A tryptophan lay near the middle of the site on TraJ, a conjugal transfer protein from Erwiniaceae, among largely nonpolar helical surfaces. The starting design was a 64-residue minibinder with two helices set against that site.

Target sequence: MAAVDPIVYAQLCKYFPALTPKQATNVCFYSIGANNQDISSLLEIAPVTVKKSLESVQKHFNTDSLPELKTVFWAGFTFRQICAKYSINCDELFTSLRTEALISLKPFFPELNKNQMLGAILYSVGFPAAEIAVKGRFSVAQIEQLLAEAMTAMGVASEILLRVLITSRFILDLC

Starting binder: MISNKKRIKKLIKFLEKDFKDMAKEIKKEIDSDNKPLAEFLLRALDKMQKFYEKFIIKFFGFYD

Predicted starting complex, target first:
């Protein structure tokens, strides 16, 4: 689309390398609040194609609902901005899950230890617990326990609220 | 095909509605005995909305 800033579009696609460019764009507009018909109009694609694209993104992030998908998108988008600000290589982090890459973010989460922080951030930006477990050399049960501990320490009762809280701390630093 | 100014206006209206709905949900949390968290999230919501509005505007190539 000639009317879209190509630098911002390329950044969006790089922020979510596991998604196709069409998927990343569709979920971005959906996360802003556009419904499938609005996205269809804005991008000139069939509404059924938008629906199938969003369903595929839901499956990729293992989310149970489109509202949950919105929180995952904003958490991921915001985290990428934080990584740029603090010179964190997000691609290396997501590939190797090294906690050392996150040490400059520890002041955002004084109530968490390093493993809790890693698990909370990665889960909030859309990594399924199984993927965190494999990459971090944890069991799924250990990741679930780390997430429960993080939720308790941060005073939230749900994974959606955990994502909103983490995103909120990052947004306040970016503003 | 609609203009980018109309696209921006539509998207900002959608965002405003989503953030109003989220603020209503957070206000219910104030009544649930977690007032410090709810007050923090309400303050952060205003900043989040403004941050995402700037993203929408930049995405369509305005406000260099």
């Amino acid at each position: 689309m000639a009317a879209v800033d190509p630098i911002v579009y390329a950044q969006l696609c790089k922020y979510f390398p596991a998604l196709t460019p069409k998927q990343a764009t569709n979920v971005c507009f959906y996360s802003i609040g556009a419904n499938n018909q609005d996205i269809s109009s804005l991008l000139e694609i069939a509404p059924v194609t938008v629906k199938k694209s969003l369903e595929s993104v839901q499956k990729h992030f293992n989310t149970d609902s489109l509202p949950e998908l919105k929180t995952v998108f904003w958490a991921g988008f915001t985290f990428r901005q934080i990584c740029a600000k603090y010179s964190i290589n997000c691609d290396e982090l997501f590939t190797s899950l090294r906690t050392e890459a996150l040490i400059s973010l520890k002041p955002f989460f004084p109530e968490l230890n390093k493993n809790q922080m890693l698990g909370a951030i990665l889960y909030s930006v859309g990594f399924p617990a199984a993927e965190i477990a494999v990459k971090g050399r944890f069991s799924v049960a250990q990741i679930e326990q780390l997430l429960a501990e993080a939720m308790t320490a941060m005073g939230v009762a749900s994974e959606i609220l955990l994502r909103v809280l983490i995103t909120s701390r990052f947004i306040l630093d970016l503003c | 095909m609609i203009s980018n100014k109309k696209r921006i206006k539509k998207l900002i209206k959608f965002l405003e509605k989503d953030f109003k709905d989220m603020a209503k949900e957070i206000k219910k949390e104030i009544d649930s005995d977690n007032k410090p968290l709810a007050e923090f999230l309400l303050r952060a919501l205003d900043k989040m909305q403004k941050f995402y509005e700037k993203f929408i505007i930049k995405f369509f190539g305005f406000y260099d």

All structures here were computed rather than measured, so every effect on binding is a prediction.

The tryptophan was target W74. The binder's first helix crossed target I32, G33 and A34, while its second ran from target L165 and L172 past W74 and F77 to V4 and V8. Substitutions always refer to the binder, and each mutant was compared with the working design, the best one found up to that point.

The first mutant combined L37F and F55Y in the second helix. L37 had rested on target L165, and F55 on target C28 and F77. The pair was expected to hurt and was dropped. No reliable pose emerged, so neither the extra bulk at 37 nor the hydroxyl at 55 could be singled out.

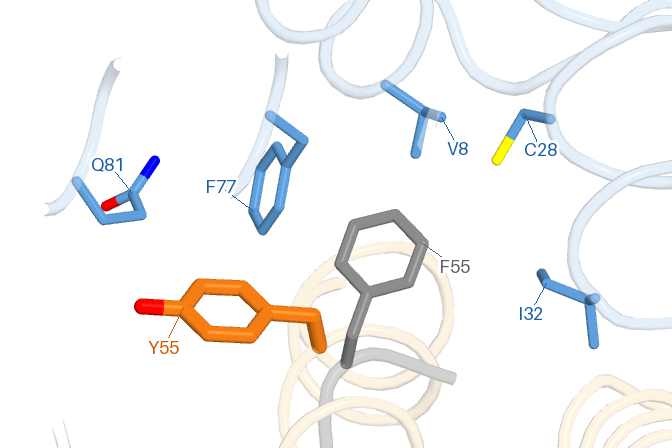
F55Y near target C28 and F77, with the old side chain gray, the new one orange and target residues blue. Each close-up shows one of several predicted models, with close polar atoms joined by dashes; the description keeps to bonds found in a majority of the models.

M1A and F14L came next. M1 had no consistent partner, while F14, in the first helix, covered target G33, A34 and D38. Binding was expected to stay about the same, and neither was kept. L14 reached only G33, but binder K10 formed a salt bridge with target D38, perhaps offsetting the smaller footprint.

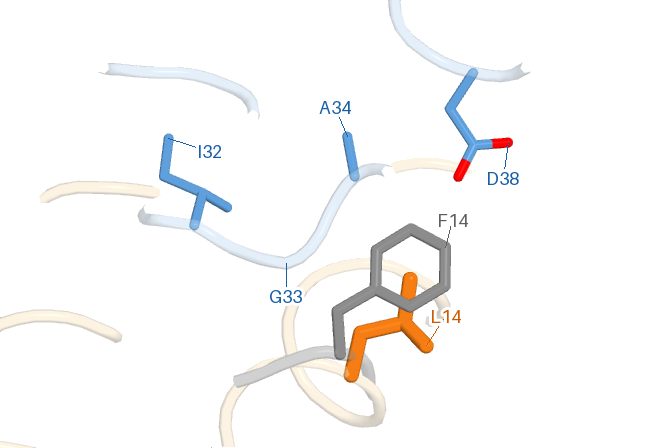
F14L beside target G33, A34 and D38.

F59M replaced a ring near the end of the second helix that lay against target V8 and L12. It was expected to make little difference and was set aside. The methionine settled on target V4, C28 and F29 instead, suggesting that a flexible nonpolar chain could find comparable packing nearby.

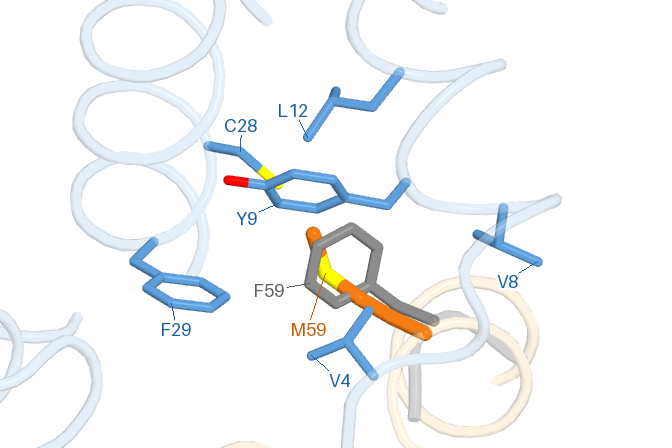
F59M among target V4, V8, L12, C28 and F29.

E29L changed a first-helix glutamate that only grazed target L161. This mutant was expected to be a stronger binder and became the working design. The contacts did not explain why: L29 had no consistent partner, and a new contact between binder K47 and target C175 had also appeared in both neutral mutants. Removing a charge beside a nonpolar surface may have contributed.

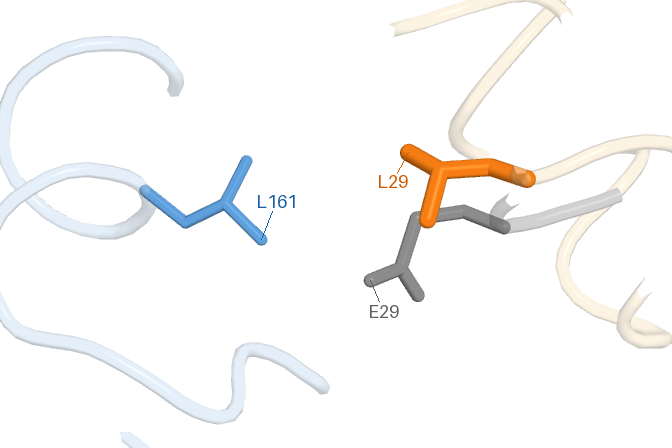
E29L near target L161.

F14Y added a hydroxyl to the ring lying over target G33, A34 and D38. No real change in binding was expected, and phenylalanine stayed. Like leucine before it, tyrosine touched only G33 while binder K10 paired with target D38, so the same compensation may have applied.

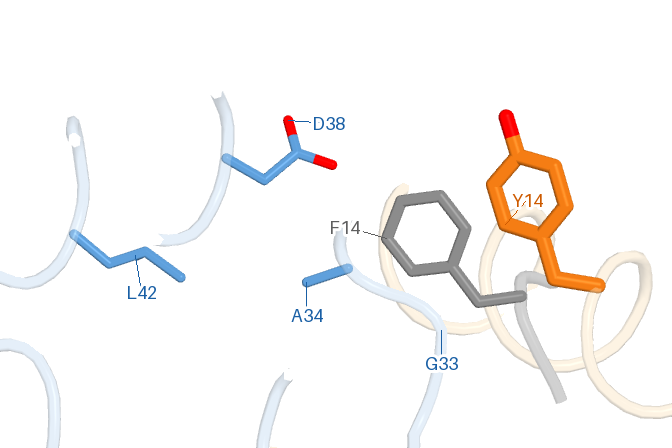
F14Y with target G33, A34, D38 and L42.

R7K and Y52M were made together. R7, early in the first helix, had brushed target A3 and L42, and Y52, in the second, had leaned on target W74. The result was expected to be a much stronger binder, and both were carried forward. K7 lay against target L42 and hydrogen-bonded to its backbone, while M52 fitted among target I32, W74 and F77. Binder N4 also gained a hydrogen bond to the backbone of target A3, and binder F19 reached W74. Flexible methionine may have let both helices seat more closely, though neither substitution was tested alone.

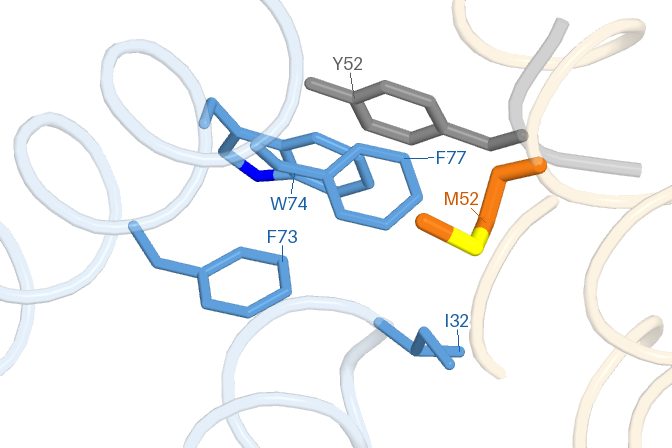
Y52M among target I32, F73, W74 and F77.

F14A removed the ring from target G33, A34 and D38. It was expected to hurt badly and was rejected. Alanine touched only G33, and although binder K10 again paired with target D38, the hydrogen bonds from binder N4 and K7 disappeared. In this background, so small a side chain seemed to unsettle the start of the first helix.

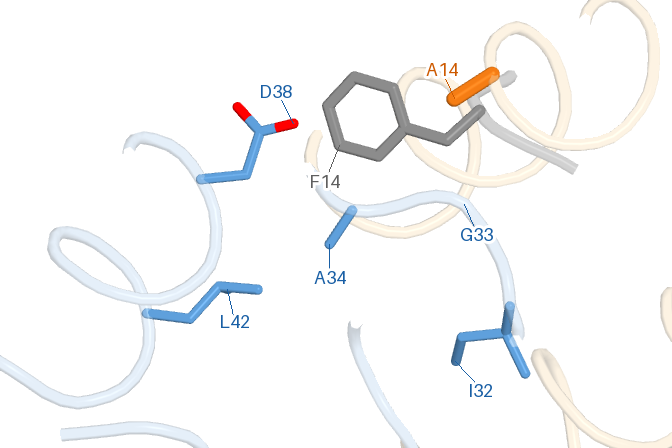
F14A facing target I32, G33, A34 and D38.

K47E reversed the charge of a second-helix residue resting on target L172 and C175. A much weaker binder was expected, so lysine remained. Glutamate kept the same neighbors, although binder K7 lost its hydrogen bond to the target. Charge was a plausible cause, since C175 ended the modeled target chain and its terminal carboxylate would suit lysine better than glutamate.

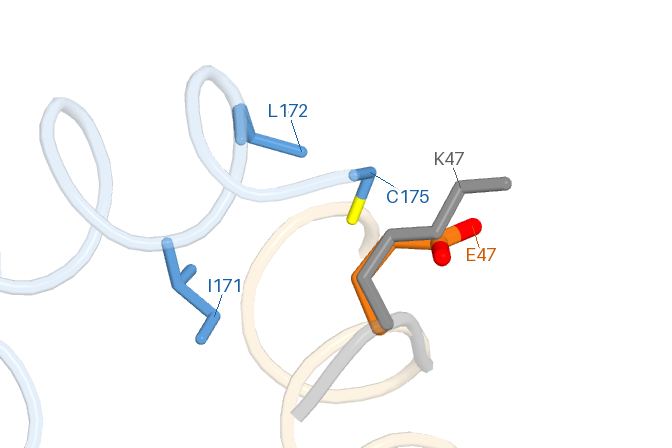
K47E beside target I171, L172 and C175.

F19W and F55Y enlarged two rings, F19 against target W74 and F55 against target V8 and F77. Together they were expected to hurt severely and were discarded. The complex could not be modeled with confidence. Both mutants carrying F55Y had now lost a dependable pose, hinting that a hydroxyl fitted poorly in this nonpolar spot, but each had carried another substitution.

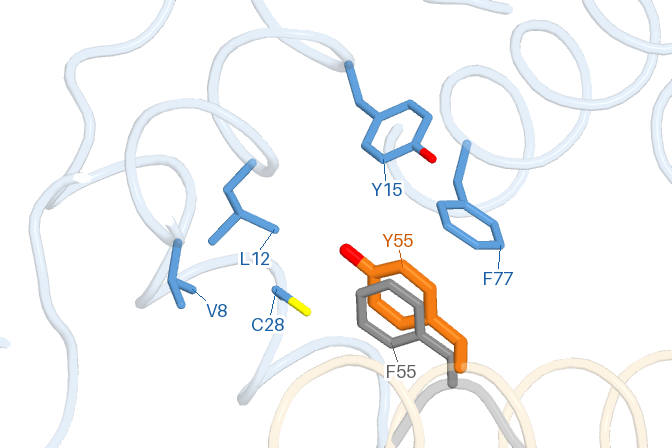
F55Y among target V8, L12, C28 and F77.

K10L, I30V and F62V altered the margins. K10, in the first helix, had only skimmed target L42, and the loop residues I30 and F62 had no regular partners. The trio was expected to help and entered the working design. L10 and V62 made no lasting contact, and V30 just reached target L161. Elsewhere, binder L29 settled on L161 and binder I2 on target S41, while binder L15 lost a backbone hydrogen bond to target I32. Better packing at the edges may have been responsible, with no one substitution earning the credit.

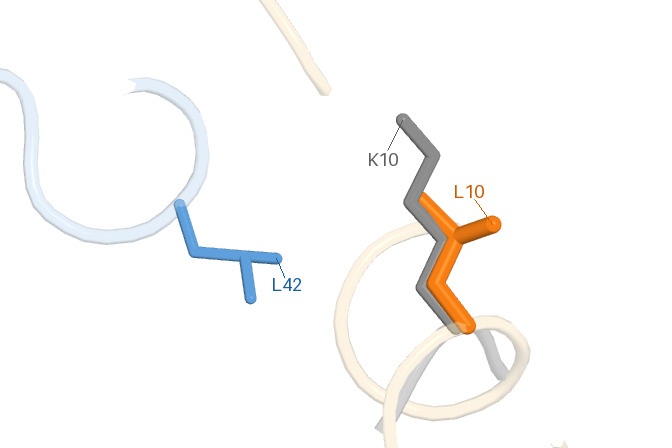
K10L near target L42.

L15A was paired with Y63L. L15, in the first helix, had sat on target I32, whereas Y63, in the tail, had no stable contact. This mutant was expected to be a weaker binder and was not kept. L63 reached target D5, but A15 scarcely met I32, and binder F19 and M52 lost target W74 and F77, respectively. Shortening residue 15 probably loosened this nonpolar cluster.

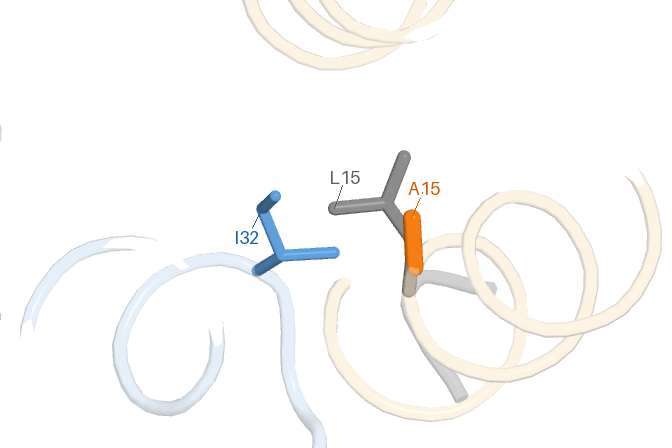
L15A opposite target I32.

The next mutant carried F14L, F60S and D64E. F14 had covered target G33, A34 and D38, F60 at the end of the second helix had contacted target V4 and F29, and the terminal D64 had no steady partner. The combination was expected to hurt greatly and was dropped. L14 retained the ring's neighbors, but S60 and E64 held nothing, and binder I2, N4 and K7 lost interactions. Because F14L had been tolerated earlier, losing the nonpolar ring at 60 was the likeliest cause, though it was not isolated.

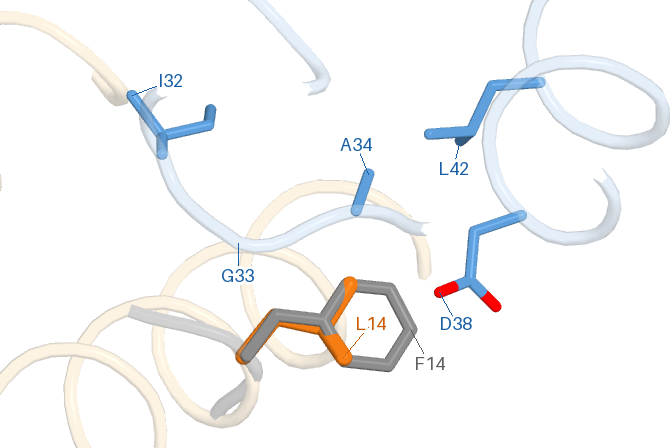
F14L against target G33, A34 and D38.

F40Y, M48L and Y63L followed. In the second helix, F40 had spanned target L165, S168, R169 and L172, and M48 had touched target W74 and I171; Y63 had no fixed partner. The mutant was expected to bind about as well as the working design, which was retained. Y40 gave up only R169, L48 kept methionine's contacts, and L63 stayed free. These conservative substitutions apparently preserved the packing.

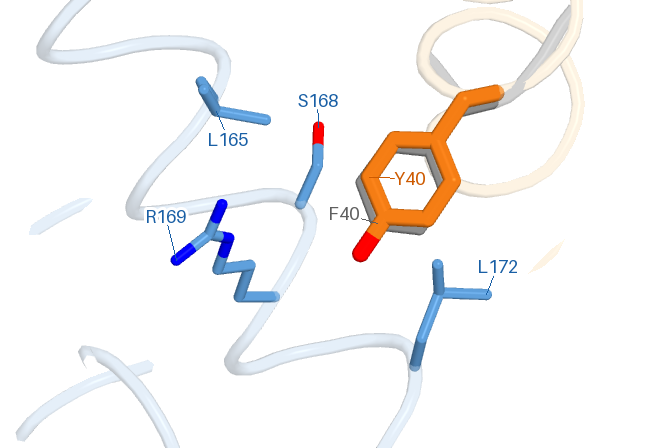
F40Y over target L165, S168, R169 and L172.

M1H, N4A and L41V touched separate regions. M1 had grazed target E44, N4 had hydrogen-bonded to the backbone of target A3, and L41, in the second helix, had lain on target V164 and L165. Expected to be a far weaker binder, the mutant was rejected. H1 still grazed E44, but A4 could not supply the hydrogen bond and the shorter V41 reached only V164. Either loss could have mattered.

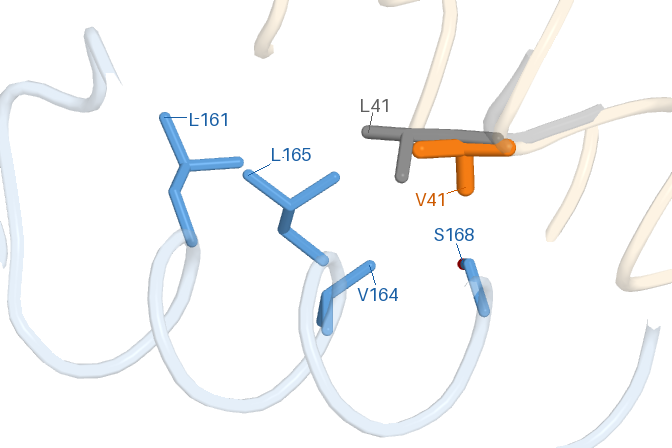
L41V near target L161, V164 and L165.

L15Y, D18S and F55W were then combined. L15 had rested on target I32, D18 in the same helix had touched target G33 and formed a salt bridge with target K70, and F55 had met target V8 and F77. These were expected to hurt considerably, and none was kept. Y15 stayed on I32 and regained the backbone hydrogen bond, and W55 added target C28. S18, however, offered K70 only a hydrogen bond, and binder F19 lost target W74. The missing charge pair, crowding by larger rings, or both may have been at fault.

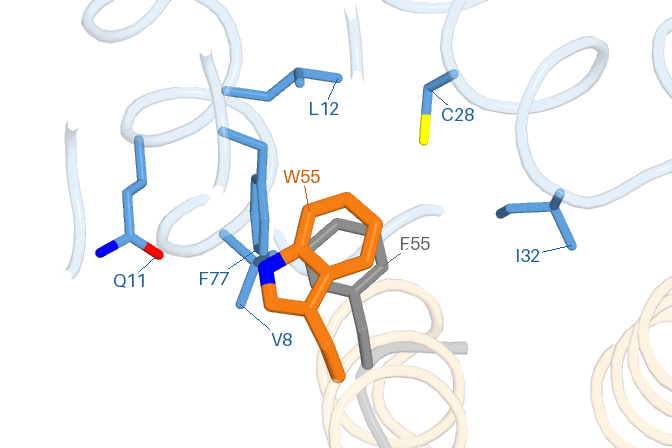
F55W among target V8, L12, C28 and F77.

F14A returned alongside F40Y, replacing the rings that covered target G33, A34 and D38 and target L165, S168, R169 and L172. The expected effect was roughly neutral, and the working design stood. Y40 kept all of phenylalanine's neighbors, while A14 touched only G33. Binder L10, absent from the earlier F14A mutant, now lay against target D38 and may have covered for the missing ring. A contribution from Y40 could not be excluded.

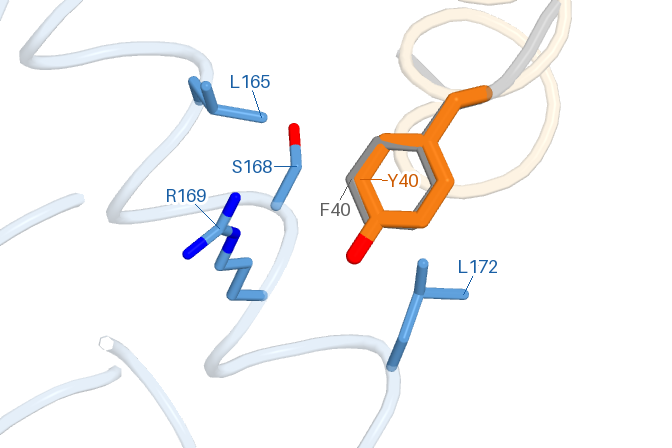
F40Y against target L165, S168, R169 and L172.

M1Q, N4S and F19P changed the residues that brushed target E44, hydrogen-bonded to target A3 and leaned on target W74, respectively. A far weaker binder was expected, and the set was discarded. No trustworthy pose was found. Proline lacks a backbone amide hydrogen and probably disrupted the first helix as well as removing a ring from W74, although N4S may also have contributed.

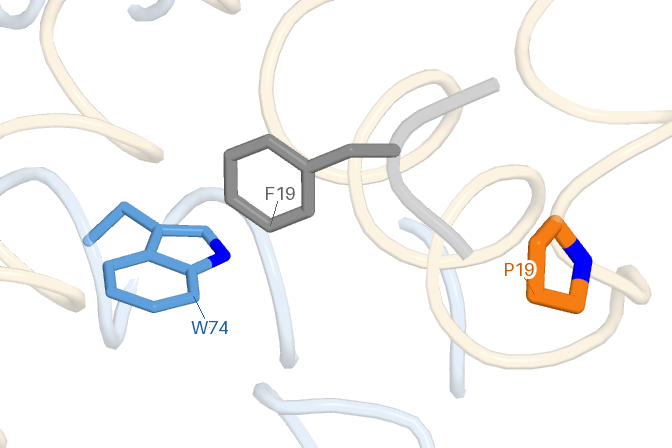
F19P beside target W74, with the mutant laid onto the working design's pose.

A44L enlarged a small second-helix residue facing target S168 and L172. It was expected to hurt sharply, so alanine stayed. The model gave no dependable placement for the binder. The helices probably approached too closely here to leave room for leucine.

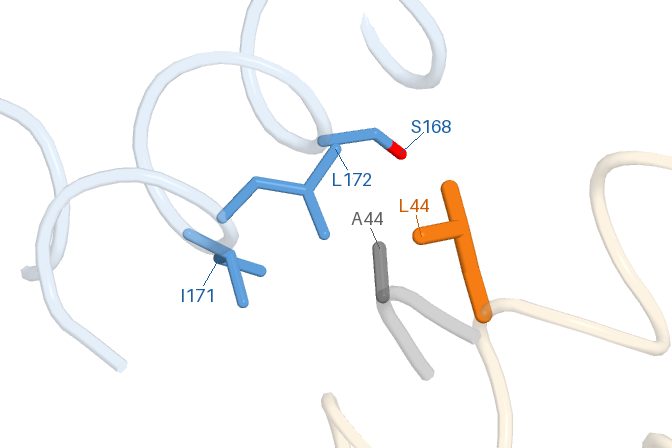
A44L facing target S168, I171 and L172.

The best design overall carried R7K, K10L, E29L, I30V, Y52M and F62V. Its interface was modeled with confidence, and it was expected to be a much stronger binder than the starting design.

Final binder: MISNKKKIKLLIKFLEKDFKDMAKEIKKLVDSDNKPLAEFLLRALDKMQKFMEKFIIKFFGVYD

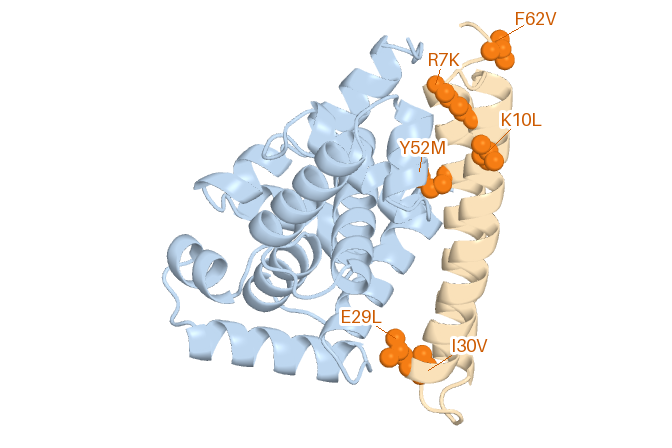
The final complex, with the target pale blue, the binder pale orange and the side chains that differ from the start as orange spheres.

Overall, the predictions favored a continuous, closely fitted nonpolar face. Binder L11, L15, F19, M48, F51, M52 and I56 covered the target around I32, W74, F77 and I171, with methionine at 52 arriving in the largest gain, alongside lysine at 7. On one flank, the models favored an aromatic ring at 40, leucine at 41 and a small residue at 44 against the target helix spanning V164 to L172. On the other, they favored phenylalanine at 55 and 60 and phenylalanine or methionine at 59, near target V4, V8 and F29. Leucine was preferred to glutamate at 29. Position 14 accepted leucine or tyrosine, but alanine only in a background containing L10 and Y40.

The favored polar residues were binder N4 and K7 against the target backbone, D18 opposite target K70, and K47 near the end of the target chain. The clearest things to avoid were bulk at 44 and negative charge at 47. Mutants with several substitutions also argued, less directly, against tyrosine or tryptophan at 55, proline at 19, and shortening the nonpolar side chains at 15, 41 and 60.